The target is a cupin domain-containing protein from Alphaproteobacteria, and the sequence used may be just one of its domains.

Target sequence: MVTFSKVEDLPSHKVPNGLMHRLIGDKLTVMWGHRGKGSQTPKHSHPHEQIAWLVSGKLDCRIGDGPVQSLEAGTTFLIPGGVEHEFWYREDCEIVEIFSPPRHDLFPGGKHAQGL

The binder is a nanobody, numbered sequentially along its chain, as is the target.

Starting sequence: QVQLQESGGGLVMTGGSLRLSCAVSGRTLSIAVVAWFRQAPGKEREFVSGMLWSEGNSYSADSVKDRFTISRDKTKNTVYLQMNSLKPEDTAVYYCAAIKTYDVDKPPKPEEFDYWGQGTQVTVSS

Backbone model:
């Protein structure tokens, strides 16, 4: 079904010092939201391929066994499925994250995939 | 903004089945979780079964997970609870509830939900 929504009106879940909104289709999940300065997305992995777009702010990331990279607004990056990654939010960030296949693992109650 | 209306309750014999419906209207695209709760006389409202509205995955309380199934039809904006092998202890008012924003680390409890239906009575007789 074709639908139109502003990102802030989409269903959402809380993250440390922030909020992520989600749009899910048959092939993709898109998340948009904010992560607070000084927070972290802890090291984790998931089978989903992930593309991220840092719209604003500054973060450091480690993908796989690679070096920590300092990323600025406008940067996009790809994380292959199954590859561990972690982020450190050095400023308040606005981020878009795209997953394939869709994320079906975010149900409330502590039985959820890592990498919110 | 979001309105919920349950239907399908009634009287049923032990071992029987019922299918509850929850019609969802208003700004349905903003809903993150839809869940069924129930409240027996003199008891607190308890979680029965819930689902991520857009994603479709679901979870049921241990006491009913082998007997109750939640599903939805997004084209009809309706959530269903199929209740099989009903027991007298399933007698309760069943409520449909929804929330737009949730904390993934918190279990689905009544105080976390913003929108509620009026409830539908299910009575299971011996």
């Amino acid at each position: 079904m074709v639908t139109f929504s502003k990102v802030e009106d989409l269903p959402s879940h809380k993250v440390p010092n922030g909020l992520m909104h989600r749009l899910i289709g048959d092939k993709l999940t898109v998340m948009w939201g904010h992560r607070g300065k000084g927070s972290q997305t802890p090291k984790h992995s998931h089978p989903h391929e992930q593309i991220a777009w840092l719209v604003s702010g500054k973060l450091d990331c480690r993908i796989g066994d690679g070096p920590v990279q300092s990323l600025e607004a406008g940067t996009t990056f790809l994380i292959p499925g199954g590859v561990e990654h972690e982020f450190w939010y050095r400023e308040d960030c606005e981020i878009v994250e795209i997953f394939s296949p869709p994320r079906h693992d975010l149900f409330p109650g502590g039985k959820h995939a890592q990498g919110l | 903004q979001v309105q919920l209306q349950e239907s399908g309750g009634g009287l049923v014999m032990t071992g029987g089945s019922l299918r509850l419906s929850c019609a969802v209207s208003g700004r349905t695209l903003s809903i993150a979780v839809v869940a069924w709760f129930r409240q027996a006389p003199g008891k607190e409202r308890e979680f029965v079964s819930g689902m991520l509205w857009s994603e479709g995955n679901s979870y049921s309380a241990d006491s009913v997970k082998d007997r109750f199934t939640i599903s939805r039809d997004k084209t009809k904006n309706t959530v269903y609870l199929q209740m099989n092998s009903l027991k007298p202890e399933d007698t309760a008012v069943y409520y449909c509830a929804a929330i737009k924003t949730y904390d993934v680390d918190k279990p689905p409890k009544p105080e976390e939900f913003d929108y509620w239906g009026q409830g539908t009575q299910v009575t299971v007789s011996s």

The site on the target combines an N-terminal stretch from Pro11 to Pro16, the strand residues Arg22 and Ile24, and a loop containing His104, Leu106, Phe107, Pro108 and Gly109. Initially, the nanobody's CDR3 pairs with the backbone of the N-terminal stretch, while CDR2 meets Arg22 and the loop. All structures and outcomes here come from a structure prediction model, with no experimental check. Each variant is built on, and compared with, the best design so far.

## Variant 1: positions 57, 58 and 99

With Asn57→Trp and Ser58→Thr in CDR2 and Ile99→Ala in CDR3, predicted binding is improved, and all are carried forward. Asn57 hydrogen-bonds to the backbone of target His104, whereas Trp lies against target Phe107 and Pro108, displacing binder Tyr59's contact with Phe107. Positions 58 and 99 make no stable contact. The new nonpolar packing may help, but the mutations cannot be credited separately.

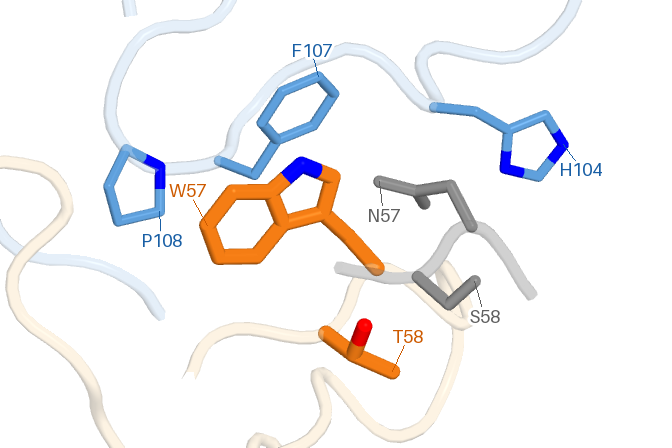
Asn57→Trp and Ser58→Thr near target His104, Phe107 and Pro108, with old side chains gray, new ones orange and target residues blue. In every panel, a dashed line is a polar contact in that particular model; the description keeps to bonds found in a majority of the models.

## Variant 2: position 102

Tyr102→Glu in CDR3 is predicted to be severely damaging. Tyr102 rests against target Ser12, His13 and Arg22 and hydrogen-bonds to the Leu106 backbone. With Glu, the model cannot place the nanobody reliably. A carboxylate apparently cannot replace the ring, even with Arg22 nearby.

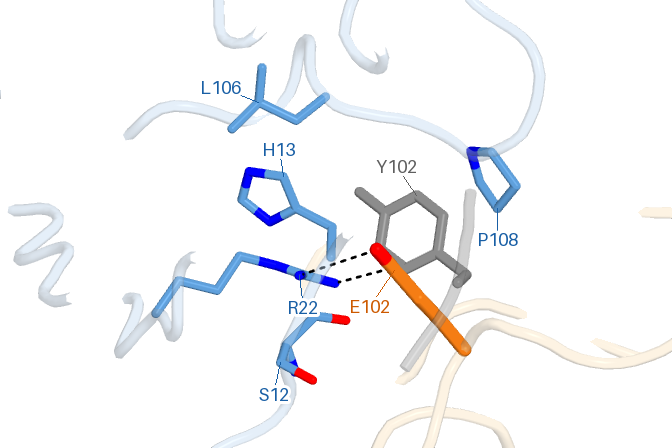
Tyr102→Glu with target Ser12, His13, Arg22, Leu106 and Pro108.

## Variant 3: positions 29 and 31

Leu29→Ala and Ile31→Leu, both in CDR1, reduce predicted binding. Leu29 packs against target Met1, a contact the shorter Ala loses, while either residue at 31 only grazes target Pro11. Binder Tyr102 also loses its backbone bond to target Ser12, suggesting that the effect spreads to CDR3.

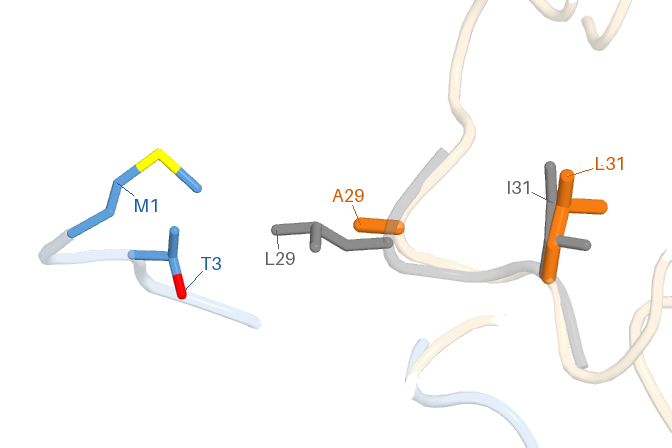
Leu29→Ala and Ile31→Leu with target Met1 and Thr3.

## Variant 4: positions 54 and 57

The modelled interface improves with Ser54→Leu and Trp57→Ser in CDR2, and both are kept. Ser57 restores the hydrogen bond to the target His104 backbone while still touching Phe107. Binder Glu55 regains its backbone bond to His104, and binder Tyr59 returns to Phe107. Leu54 only brushes target Pro11 and Ile24, so the small hydroxyl side chain at 57 is the likelier contributor.

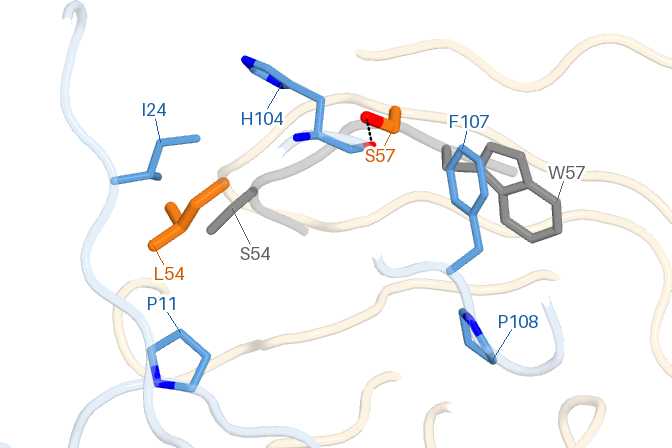
Trp57→Ser and Ser54→Leu with target Pro11, Ile24, His104, Phe107 and Pro108.

## Variant 5: positions 58 and 101

Thr58→Ile in CDR2 with Thr101→Gln in CDR3 is predicted to diminish binding. Thr101 hydrogen-bonds to both the side chain and backbone of target Ser12. The longer Gln reaches target Lys14 and Leu19 but drops the backbone bond, and position 58 loses its faint contact with target Phe107. Extra reach may be a poor exchange for Thr's compact fit.

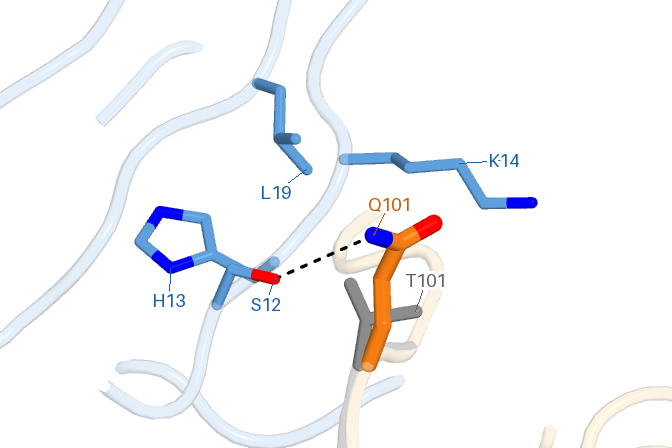
Thr101→Gln with target Ser12, His13, Lys14 and Leu19.

## Variant 6: positions 57, 102 and 104

Combining Ser57→Gly in CDR2 with Tyr102→Val and Val104→Tyr in CDR3 makes the modelled interface deteriorate. Gly57 loses hold of target His104 and Phe107. Val102 cannot supply Tyr's side-chain hydrogen bonds to target Arg22 and Leu106. Tyr104 takes over the Arg22 bond and spreads across the target loop, but gives up Val15 and the Lys14 backbone. Any of these losses could matter.

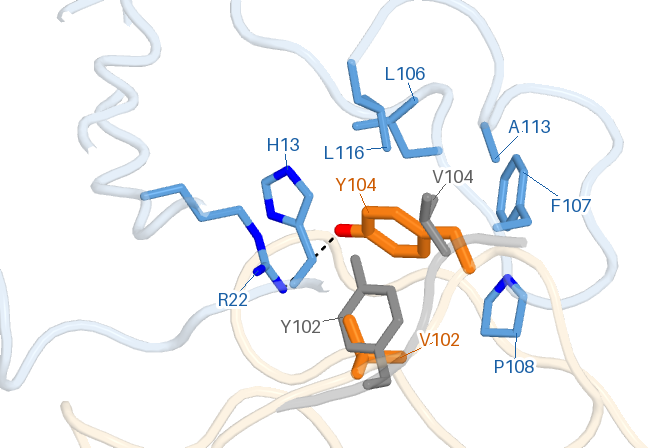
Val104→Tyr and Tyr102→Val with target His13, Arg22, Leu106, Phe107 and Pro108.

## Variant 7: position 102

Tyr102→His is predicted to be advantageous and joins the best design so far. Like Tyr, His contacts target His13 and Pro108 and hydrogen-bonds to Arg22 and the Leu106 backbone. It also recovers the backbone bond to target Ser12, while binder Ala32 and Glu55 gain contacts with Arg22. The smaller polar ring seems to let its neighbours settle closer.

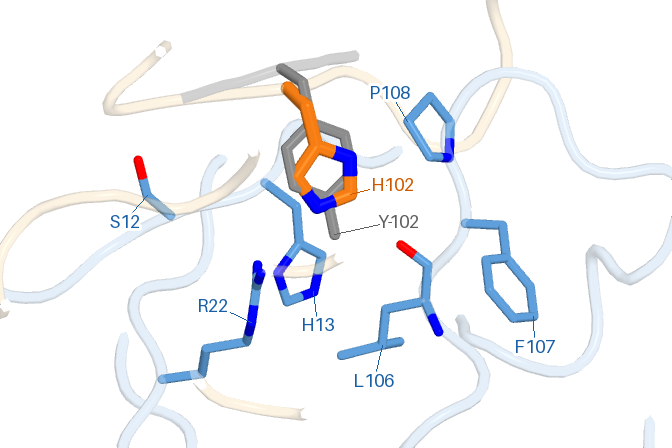
Tyr102→His with target Ser12, His13, Arg22, Leu106, Phe107 and Pro108.

## Variant 8: positions 29 and 32

Predicted binding falls sharply with Leu29→Ile and Ala32→Lys in CDR1, and no reliable complex emerges. Leu29 is peripheral, but Ala32 sits against target Pro11 and bonds to Arg22 through its backbone. A long, positive Lys could crowd this spot and repel Arg22, although it is not tested alone.

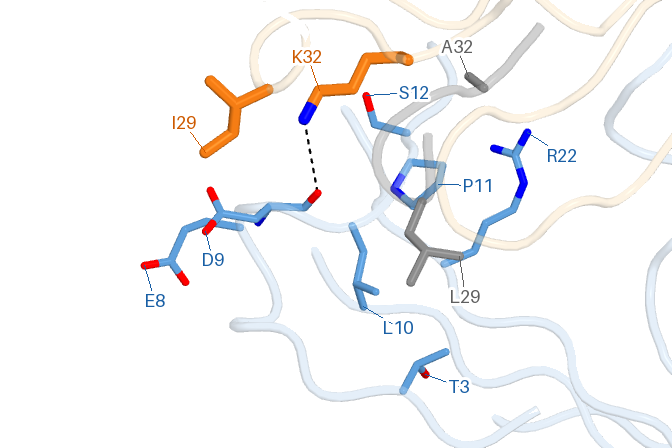
Ala32→Lys and Leu29→Ile with target Thr3, Asp9, Pro11, Ser12 and Arg22.

## Variant 9: positions 105 and 113

Asp105→Thr and Phe113→Tyr in CDR3 are predicted to boost binding, and both are retained. Asp105 scarcely meets the target, whereas Thr packs against target Val15 and Pro16, a nonpolar patch that plausibly prefers a methyl group to a charge. Position 113 has no lasting target contact either way. The gain comes despite binder His102 losing its hydrogen bond to target Arg22.

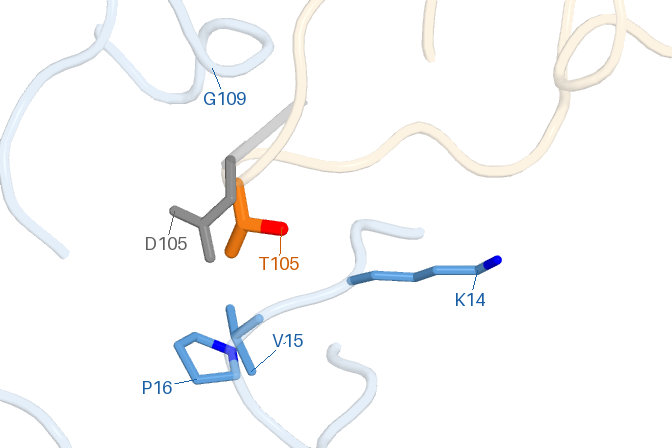
Asp105→Thr with target Lys14, Val15, Pro16 and Gly109.

## Variant 10: positions 102 and 104

With His102→Val and Val104→Tyr, the modelled interface deteriorates markedly. Val102 keeps the backbone pairing but cannot hydrogen-bond to target Leu106. Tyr104 gains packing along the target loop while losing Val15 and the backbone bonds to Lys14 and Gly109. Binder Ala32, Leu52 and Glu55 also shed contacts, suggesting that the whole fit loosens.

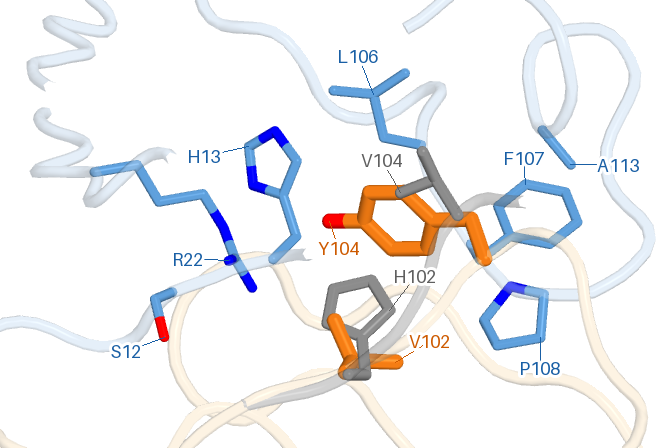
Val104→Tyr and His102→Val with target Ser12, His13, Leu106, Phe107, Pro108 and Ala113.

## Variant 11: position 57

Ser57→Tyr greatly reduces predicted binding. Tyr still touches target His104 and Phe107 but loses the hydrogen bond to the His104 backbone, and binder Glu55 loses its own bond there. Trp57 was part of an earlier gain, so bulk is not always ruled out, but in this design a short hydrogen-bonding side chain appears to fit much better.

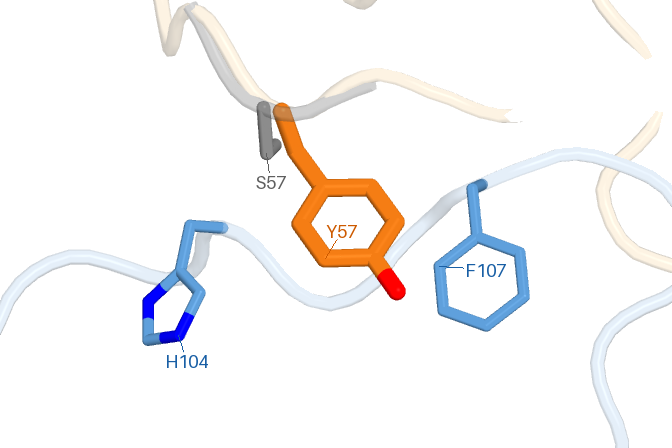
Ser57→Tyr with target His104 and Phe107.

## Variant 12: positions 102 and 104

His102→Phe together with Val104→Tyr is predicted to be strongly damaging. Phe packs more widely, reaching target Arg22, Leu106 and Phe107, but has no polar group for the Leu106 backbone. Tyr104 again gives up target Val15 and the Lys14 backbone bond. Added aromatic surface does not seem to compensate, though the blame cannot be divided.

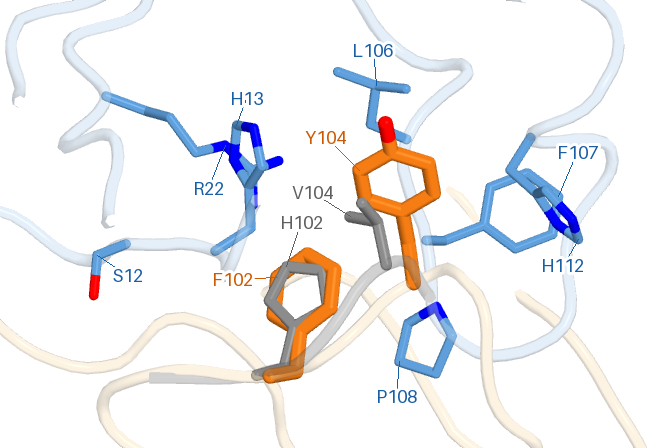
Val104→Tyr and His102→Phe with target Ser12, His13, Arg22, Leu106, Phe107 and Pro108.

## Variant 13: position 100

Lys100→Arg in CDR3 leaves predicted binding essentially unchanged and is not adopted. Both residues bond to target Ser12 through the backbone, which probably explains why swapping positive side chains is tolerated.

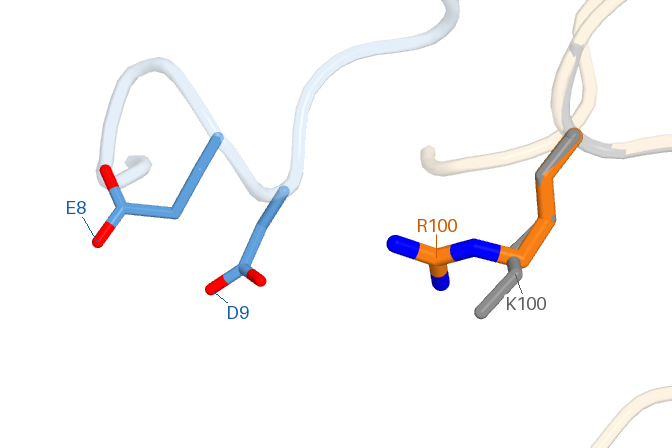
Lys100→Arg with target Glu8 and Asp9.

## Variant 14: positions 102 and 107

His102→Asn and Pro107→Asn in CDR3 diminish predicted binding. Asn102 keeps the hydrogen bond to target Leu106 and adds one to Arg22, but no longer packs against target Pro108. Binder position 107 remains marginal, yet binder Asp103 and Val104 lose their backbone bonds to target Gly109. Either the missing His ring or the loss of proline's rigidity could be responsible.

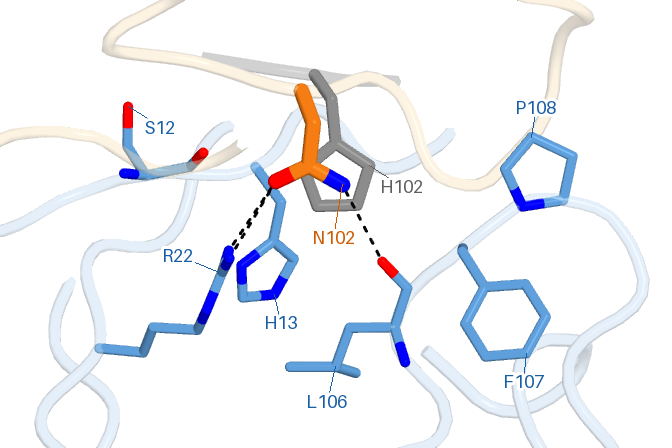
His102→Asn with target Ser12, His13, Arg22, Leu106, Phe107 and Pro108.

## Variant 15: positions 54 and 102

Leu54→Gly in CDR2 with His102→Lys in CDR3 reduces predicted binding drastically, leaving no dependable binding position. Leu54 has only glancing contacts, so suspicion falls on Lys102, which replaces the ring against target His13 and Pro108 with a positive charge near Arg22. Extra flexibility from Gly54 may also contribute.

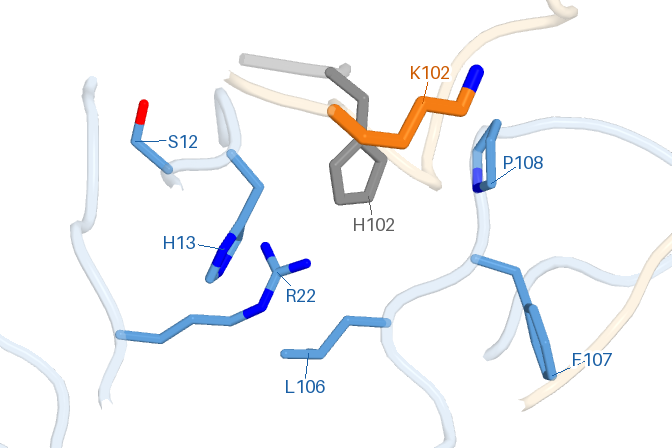
His102→Lys, overlaid on the earlier design's pose, with target Ser12, His13, Arg22, Leu106, Phe107 and Pro108.

## Variant 16: position 31

Ile31→Arg in CDR1 is predicted to diminish binding substantially. Ile only skims target Pro11, while Arg packs against both Asp9 and Pro11. However, binder Ala32 loses target Pro11 and Arg22, and binder Leu52 loses target Leu106. The long side chain appears to push better-placed neighbours away.

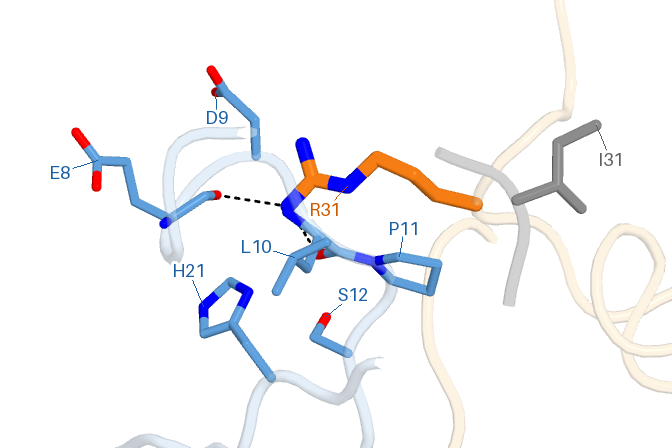
Ile31→Arg with target Glu8, Asp9, Leu10, Pro11, Ser12 and His21.

## The final design

Variant 9 is the best overall, with a confidently modelled interface and predicted binding far above the start. It carries Ser54→Leu, Asn57→Ser, Ser58→Thr, Ile99→Ala, Tyr102→His, Asp105→Thr and Phe113→Tyr.

Final sequence: QVQLQESGGGLVMTGGSLRLSCAVSGRTLSIAVVAWFRQAPGKEREFVSGMLWLEGSTYSADSVKDRFTISRDKTKNTVYLQMNSLKPEDTAVYYCAAAKTHDVTKPPKPEEYDYWGQGTQVTVSS

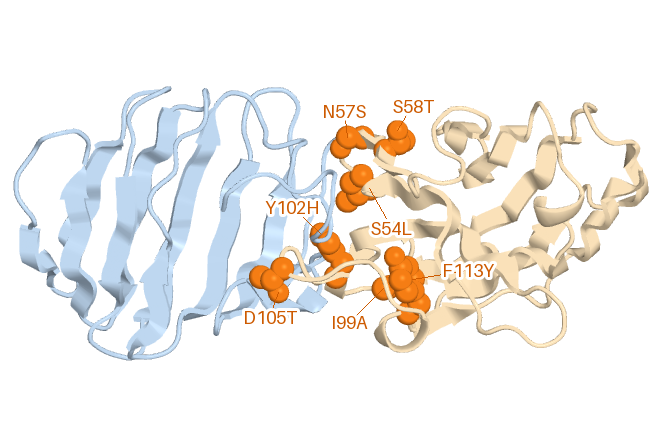
The final complex, with the target pale blue, the binder pale orange and side chains that differ from the start as orange spheres.

## What this target wants from a binder

The predictions favor a CDR3 whose backbone, across positions 100 to 106, hydrogen-bonds to target Ser12, Lys14 and Gly109. Position 102 does best with a compact polar ring, His, that packs against target His13 and Pro108 and bonds to the Leu106 backbone. Around it, the favored side chains are modest in size: Thr101 at target Ser12, and Val104 and Thr105 along target Val15. Position 100 accepts Lys or Arg.

In CDR2, the predictions favor a small hydrogen-bonding Ser57 at target His104. The best design also retains Glu55 in a salt bridge with target Arg22, and nonpolar packing from Leu52 and Tyr59 against the target's Leu106–Pro108 stretch. In CDR1, it keeps a small Ala32 against target Pro11.

The clearest choices to avoid are Glu102, Tyr57 and Arg31, each predicted to be very damaging alone. Lys32, Lys102 and Tyr104 are also suspect, though tested only in combinations. Throughout, extra side-chain contact tends not to pay when it disturbs the backbone hydrogen bonds around it.